The binder in this tutorial covers a mostly helical surface of a tellurite resistance TerB family protein from Rhodobacterales, where nonpolar side chains lie among small, polar and charged ones.

Target: MALFSRLRSGGGAPDTTIARAVLAPAVLTMAADGSVDRAELVQLNNVCGFSPIFGPLGPETVTRLVNEILNDLSKRGPHEVITEAAGKLSPALRETAFCFAMRIAMADGVLDDGEKAALSGTATRLELAPETFGKIVDVVAMMQRPATA

Starting minibinder: PDFIEILRKFLKKLRKFNFVDPDDPEDVYFALRFFRGDIGLSDDDLDELSREEFMKAYREVNQ

Folding the sequences together gives this model.
């Protein structure tokens, strides 16, 4: 009895401030044509599930963060939301955020024009070095090659 | 078409989108990478394009 009590004793909900800021660029890009569907949300959770940032939170918490970010985007617009998120992130975590945005947008192996535009504006707001930007784009493209390559 | 003409057409294309700003040269510089095939640029064209060369062309298009 005492052992299970210690294993189950925990404080309140985990602090999600950094995770939310890392996730905001991906949500912006996913919603670039004005819609987010169930398949996109499932793909986002699949990508996030093995991350040190998101894995410990679990898929229900990640889904809640997505919905909170979508609500913010509808009320304040993408520039304000991304600028606020960038301000909460170290330069290293800004790079991480862009990696997630690229990987989630490339889930089907292609980017539409809305996603290309959103990723471009995001790279600027995250203040990415051009070399780092190039590396991320190339590596994600390599990861998402079709079997016919 | 030369790079100045490609860039002129590209800036018009970018105005159709909400989160990229063709009046911000940083946005345009990053966007070239994603749109390169659509606008007739190769990976080699982009690898050879320095930021300084891009800025010179960007200023020329907007004068």
């Amino acid at each position: 009895m005492a052992l299970f009590s210690r294993l189950r004793s925990g404080g309140g909900a985990p602090d999600t401030t950094i995770a939310r800021a890392v996730l905001a660029p991906a949500v912006l890009t996913m919603a670039a044509d004005g819609s987010v569907d169930r398949a996109e949300l499932v793909q986002l959770n699949n990508v996030c599930g093995f991350s040190p940032i998101f894995g410990p939170l679990g898929p229900e918490t990640v889904t809640r963060l997505v919905n909170e970010i979508l609500n913010d985007l509808s009320k304040r617009g993408p520039h304000e939301v991304i600028t606020e998120a960038a301000g909460k992130l170290s330069p290293a975590l800004r790079e991480t955020a862009f990696c997630f945005a690229m990987r989630i947008a490339m889930a089907d192996g292609v980017l539409d024009d809305g996603e290309k535009a959103a990723l471009s504006g995001t790279a600027t707001r995250l203040e990415l070095a051009p070399e780092t930007f190039g590396k991320i784009v190339d590596v994600v493209a390599m990861m998402q090659r079709p079997a016919t390559a | 078409p030369d790079f100045i003409e490609i860039l002129r057409k590209f800036l018009k294309k970018l105005r159709k989108f909400n989160f990229v700003d063709p009046d911000d040269p940083e946005d345009v510089y990053f966007a070239l990478r994603f749109f390169r095939g659509d606008i007739g640029l190769s990976d080699d064209d982009l690898d050879e394009l320095s930021r300084e060369e891009f800025m010179k062309a960007y200023r020329e298009v907007n004068q």

All structures and changes in binding here come from computation, not experiment. Each step makes substitutions in the working design, the best binder so far, and is compared with it.

## Step 1: Position 17

What does F17L do in the binder's loop after helix 1?

Result: The predicted effect is positive, and Leu17 stays. Phenylalanine lies against target Asp113, Gly114 and Ala117; leucine loses only the Gly114 contact. An aromatic ring seems unnecessary here.

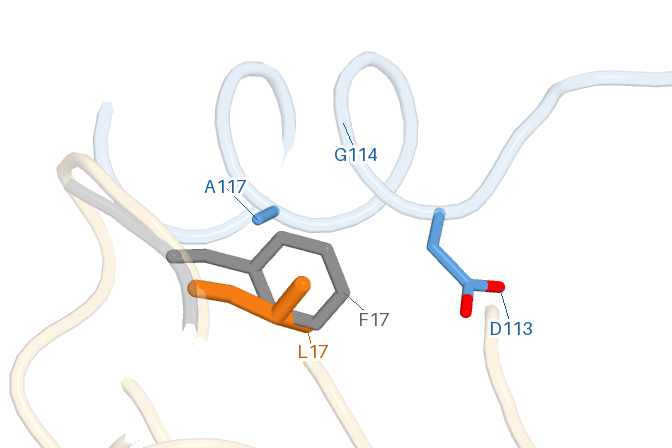
F17L near Asp113, Gly114 and Ala117, with the old side chain gray, the new orange and target residues blue. These views use one predicted model apiece and draw its polar contacts as dashes; the text counts only contacts that most of the models share.

## Step 2: Position 27

How does D27F, in helix 2, fare?

Result: It is far inferior by the score. The aspartate hydrogen-bonds to target Thr124 and forms a salt bridge with Arg125. A phenyl ring can do neither, which may explain why no reliable pose emerges.

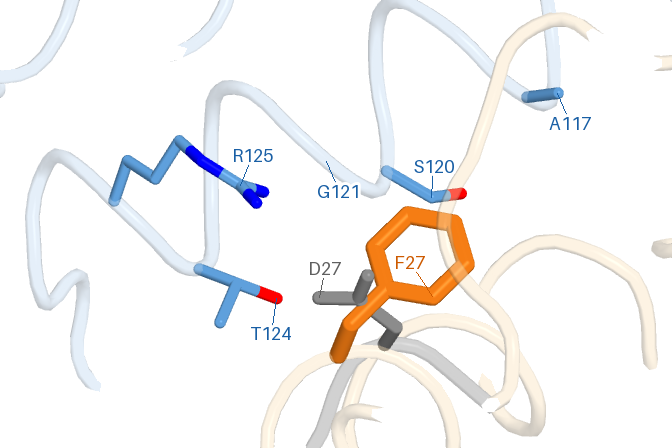
D27F with target Ser120, Thr124 and Arg125.

## Step 3: Loop and helix 2

What follows from combining F19A, E26D, R33L and F35N?

Result: They are expected to reduce affinity greatly, and the binder's placement becomes uncertain. Originally, Phe19 nestles among target Leu28, Pro78, His79, Ile82, Ala118, Gly121 and Thr122. Binder Glu26 touches Thr124, Arg33 pairs with Asp138, and Phe35 rests on Asp113 and Lys116. No single substitution can be blamed from this step.

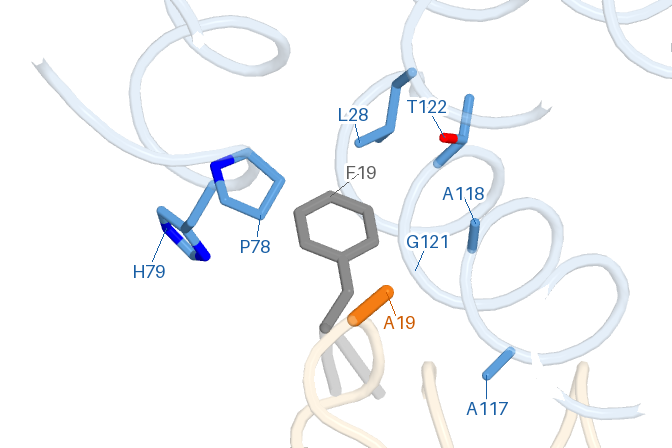
F19A with target Leu28, Pro78, His79 and Ala118.

## Step 4: Position 27

What if D27N removes a charge?

Result: The variant is superior by the score and becomes the working design. Asparagine gives up the salt bridge to target Arg125 but still hydrogen-bonds to Thr124, and adds bonds to Ser120, including its backbone. These may compensate, although binder Glu26 loses its packing on Thr124.

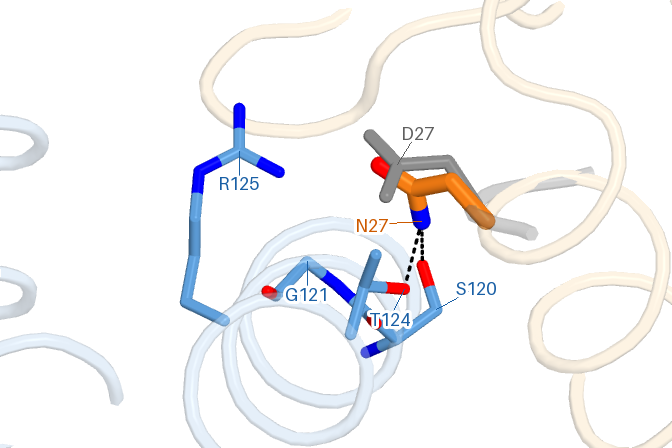
D27N with target Ser120, Thr124 and Arg125.

## Step 5: Position 19

What does F19A do alone?

Result: The predicted effect is strongly negative. Alanine merely grazes target Ala117, abandoning the ring's pocket. Binder Leu17 and Asn27 also lose packing, suggesting that Phe19 anchors its surroundings.

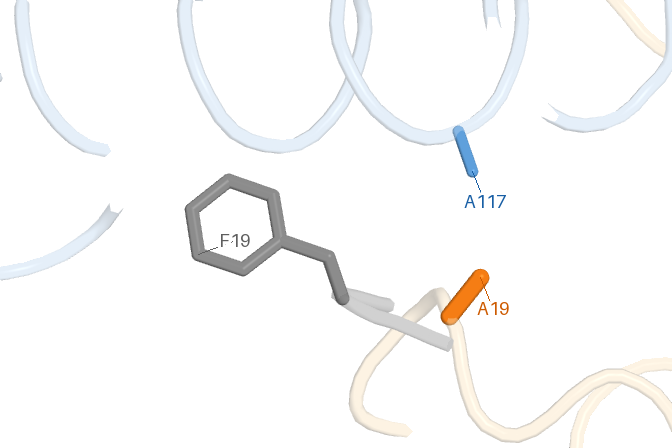
F19A near target Ala117, with the old binder laid onto the new pose.

## Step 6: Position 31

How does helix 2 respond to A31K?

Result: Predicted affinity is greatly reduced. The alanine only brushes target Ser120, and lysine yields no dependable pose. There is probably too little room for a long, charged side chain.

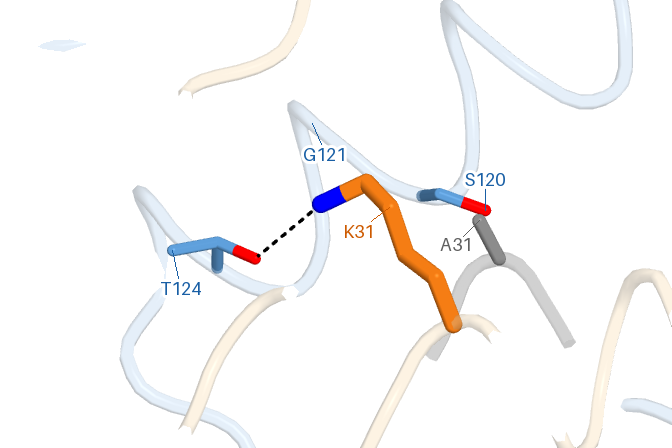
A31K with target Ser120, Gly121 and Thr124.

## Step 7: Helices 1 and 2 and their loop

What comes of I4V, L17F, N27D and A31S together?

Result: The combination is inferior by the score. Binder position 4 has no steady target contact either way, and Phe17 touches the same residues as leucine. Asp27 trades target Ser120 for Arg125, while binder Ser31 hydrogen-bonds to Ser120 and Val20 packs against it. These contacts do not explain the decline.

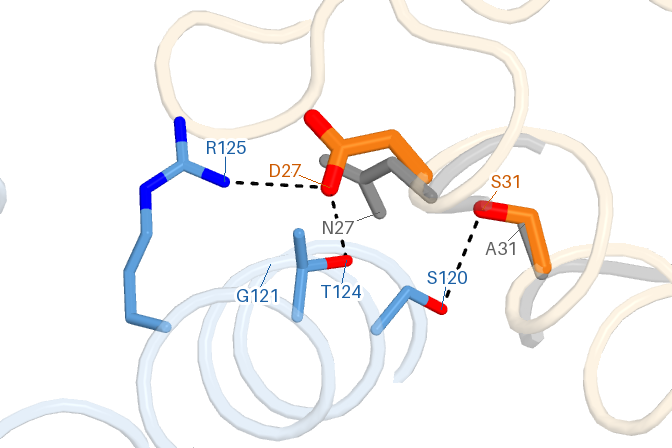
N27D and A31S with target Ser120, Thr124 and Arg125.

## Step 8: Position 26

What does a charge reversal, E26R, bring to helix 2?

Result: It is expected to enhance affinity, so Arg26 joins Leu17 and Asn27 in the working design. Glutamate hardly reaches target Thr124, whereas arginine lies against it. No salt bridge appears, so the gain may come from packing.

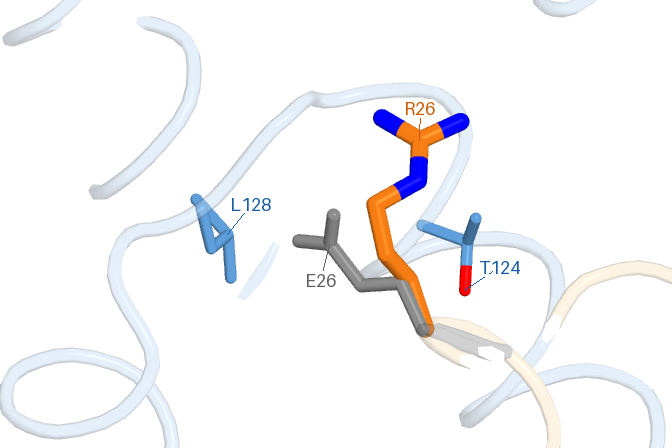
E26R with target Thr124 and Leu128.

## Step 9: The phenylalanines

How do F19E, F30L, F34N and F35Y fare together?

Result: The variant is far inferior by the score, with no trustworthy pose. Beforehand, Phe19 fills its pocket, Phe30 spans target Ala123, Thr124 and Phe133, and Phe35 covers Asp113 and Lys116. Binder Phe34 sits among Met102, Leu111, Leu119, Phe133 and Val137. Polar replacements probably suit greasy sites poorly, though the individual costs are unresolved.

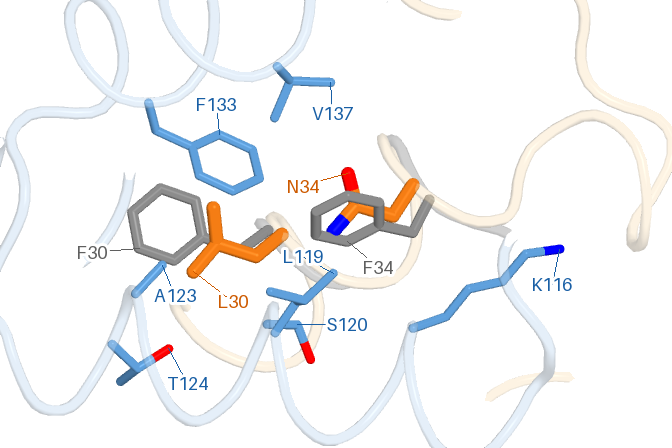
F34N and F30L near target Leu119, Ala123, Phe133 and Val137, with the variant laid onto the earlier pose.

## Step 10: Loop and helix 2

What about F19N, D24E, F30M and F35N?

Result: Again the predicted effect is strongly negative, and the complex cannot be modelled with confidence. Loop residue Asp24 scarcely touches target Thr124 to begin with, so losing the well-packed rings is the likelier cause.

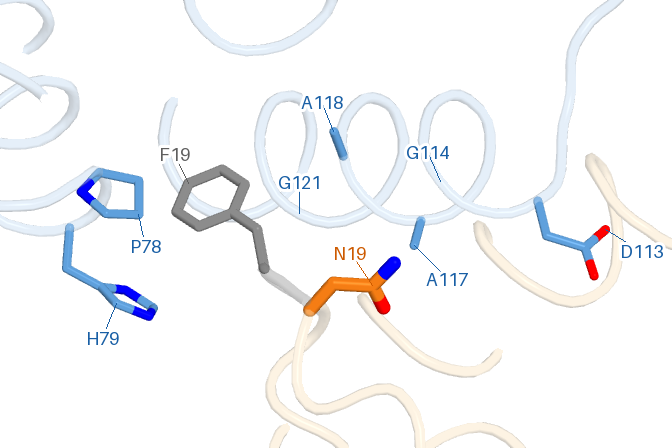
F19N near target Pro78, His79 and Ala118, with the variant laid onto the earlier pose.

## Step 11: Position 19

How does F19L compare with the ring?

Result: It is expected to reduce affinity. Leucine touches target Pro78, Ala117 and Ala118 but misses Leu28, Ile82, Gly121 and Thr122, and binder Leu17 loses Asp113. With alanine costing even more in step 5, this pocket appears to need bulk as well as hydrophobicity.

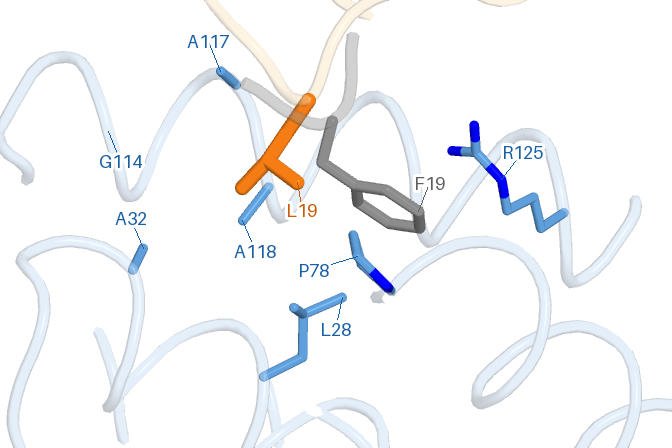
F19L with target Leu28, Pro78, Ala117 and Ala118.

## Step 12: Position 27

What does N27D do now that Arg26 is its neighbour?

Result: The predicted effect is neutral, and Asn27 remains. Aspartate swaps the hydrogen bonds to target Ser120 for the Arg125 salt bridge, still bonding to Thr124. Contact with Pro130 passes from binder Phe30 to Tyr29. Asparagine's earlier advantage seems to depend on context.

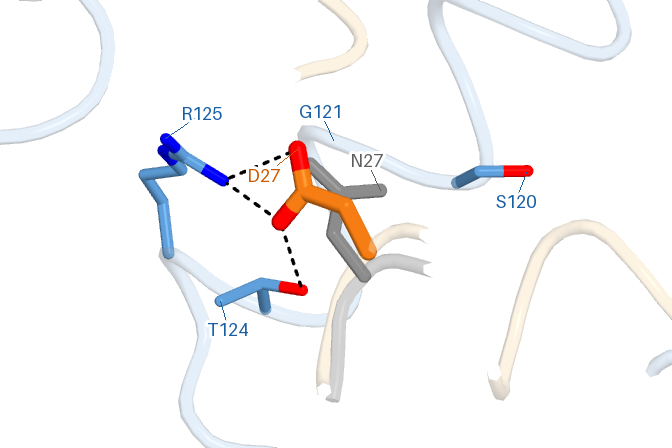
N27D with target Ser120, Thr124 and Arg125.

## Step 13: Helices 1 and 2 and their loop

What happens with F10L, N18P, N27D and R33K?

Result: The set is superior by the score and is carried forward whole. Position 10 has no steady target contact, and Pro18, like the asparagine, only skims Ala117. Asp27 regains Arg125, while Lys33 keeps arginine's contacts with Phe133 and Asp138 and adds Val137. Binder Phe19 gains a backbone hydrogen bond to His79, perhaps because proline stiffens the loop. N27D alone was neutral, but none of the others can be singled out.

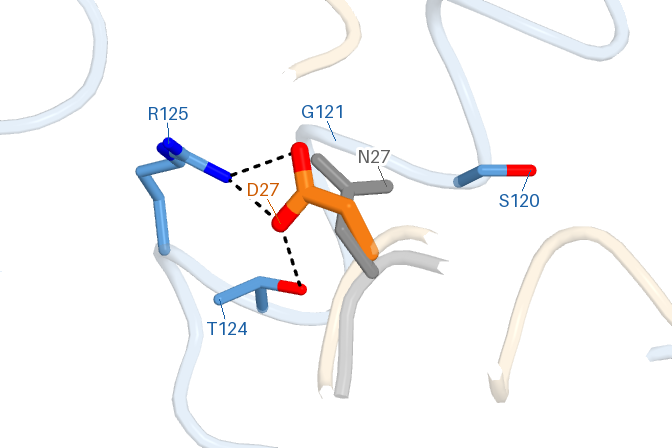
N27D with target Ser120, Thr124 and Arg125.

## Step 14: Position 30

What is the effect of F30L by itself?

Result: The prediction is negative. Leucine keeps target Ala123 and Phe133 and adds Pro130, but loses Ser120 and Thr124. Backbone hydrogen bonds from binder Phe19 and Asp27 vanish, although Asp24 gains a salt bridge to Arg125. The broader ring may seat helix 2 better.

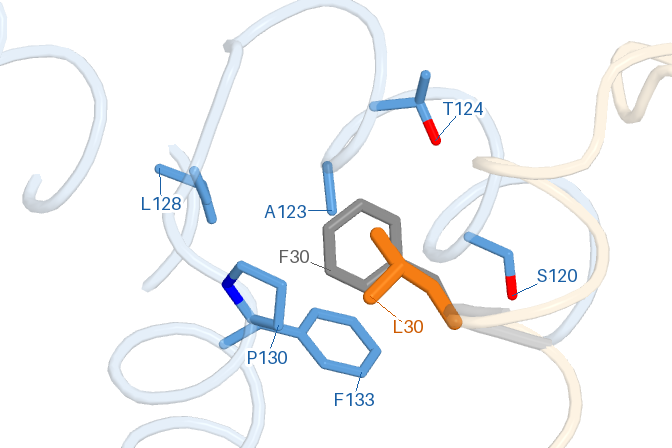
F30L with target Ser120, Ala123, Thr124, Pro130 and Phe133.

## Step 15: Position 47

What does D47A do in helix 3?

Result: Predicted affinity is about unchanged, and Asp47 stays. Neither side chain makes steady contact with the target.

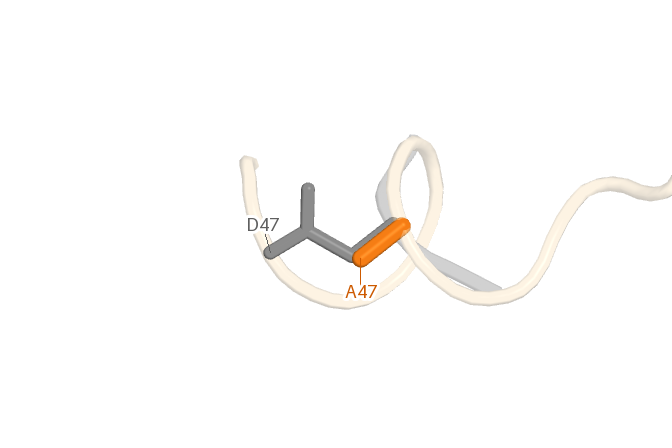
D47A, with no target residue near enough to draw.

## Step 16: Position 26

And how does R26Q fare?

Result: The two are about equal by the score, so Arg26 stays. Glutamine also packs on target Thr124, suggesting that positive charge is dispensable here. Binder Phe30 gains Leu128, while Phe19 loses its hydrogen bond to His79.

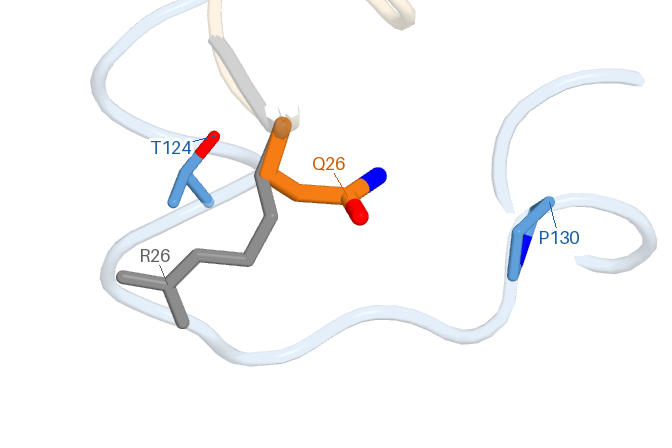
R26Q with target Thr124 and Pro130.

## What this target wants

The best design comes from step 13 and differs from the start by F10L, F17L, N18P, E26R and R33K. It is far superior to the start by the score, with a confidently predicted interface.

Final binder: PDFIEILRKLLKKLRKLPFVDPDDPRDVYFALKFFRGDIGLSDDDLDELSREEFMKAYREVNQ

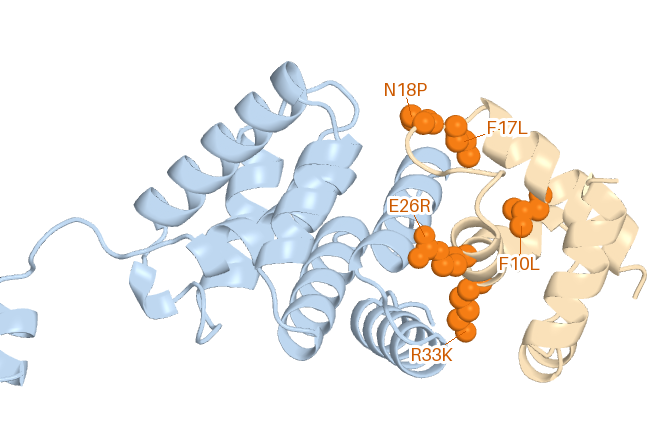
The final complex, with the target pale blue, the binder pale orange and side chains that differ from the start as orange spheres.

The predictions favor phenylalanine at binder position 19, filling the pocket around target Leu28, Pro78 and Ile82, and at 30, across Ala123 and Phe133. Leucine falls short at both. Binder Phe34 and Phe35 also pack against the target and look worth keeping, though neither is tested alone.

Around these rings, the predictions favor leucine at 17, aspartate or asparagine at 27 to hydrogen-bond with target Thr124, and arginine or glutamine at 26 to lie against it. In the final model, binder Lys13, Lys33 and Asp38 pair with target Asp113, Asp138 and Lys116, respectively. The changes to avoid, by prediction, are shrinking the rings at 19 and 30, putting a bulky nonpolar group at 27, and replacing the small Ala31 with a long, charged side chain.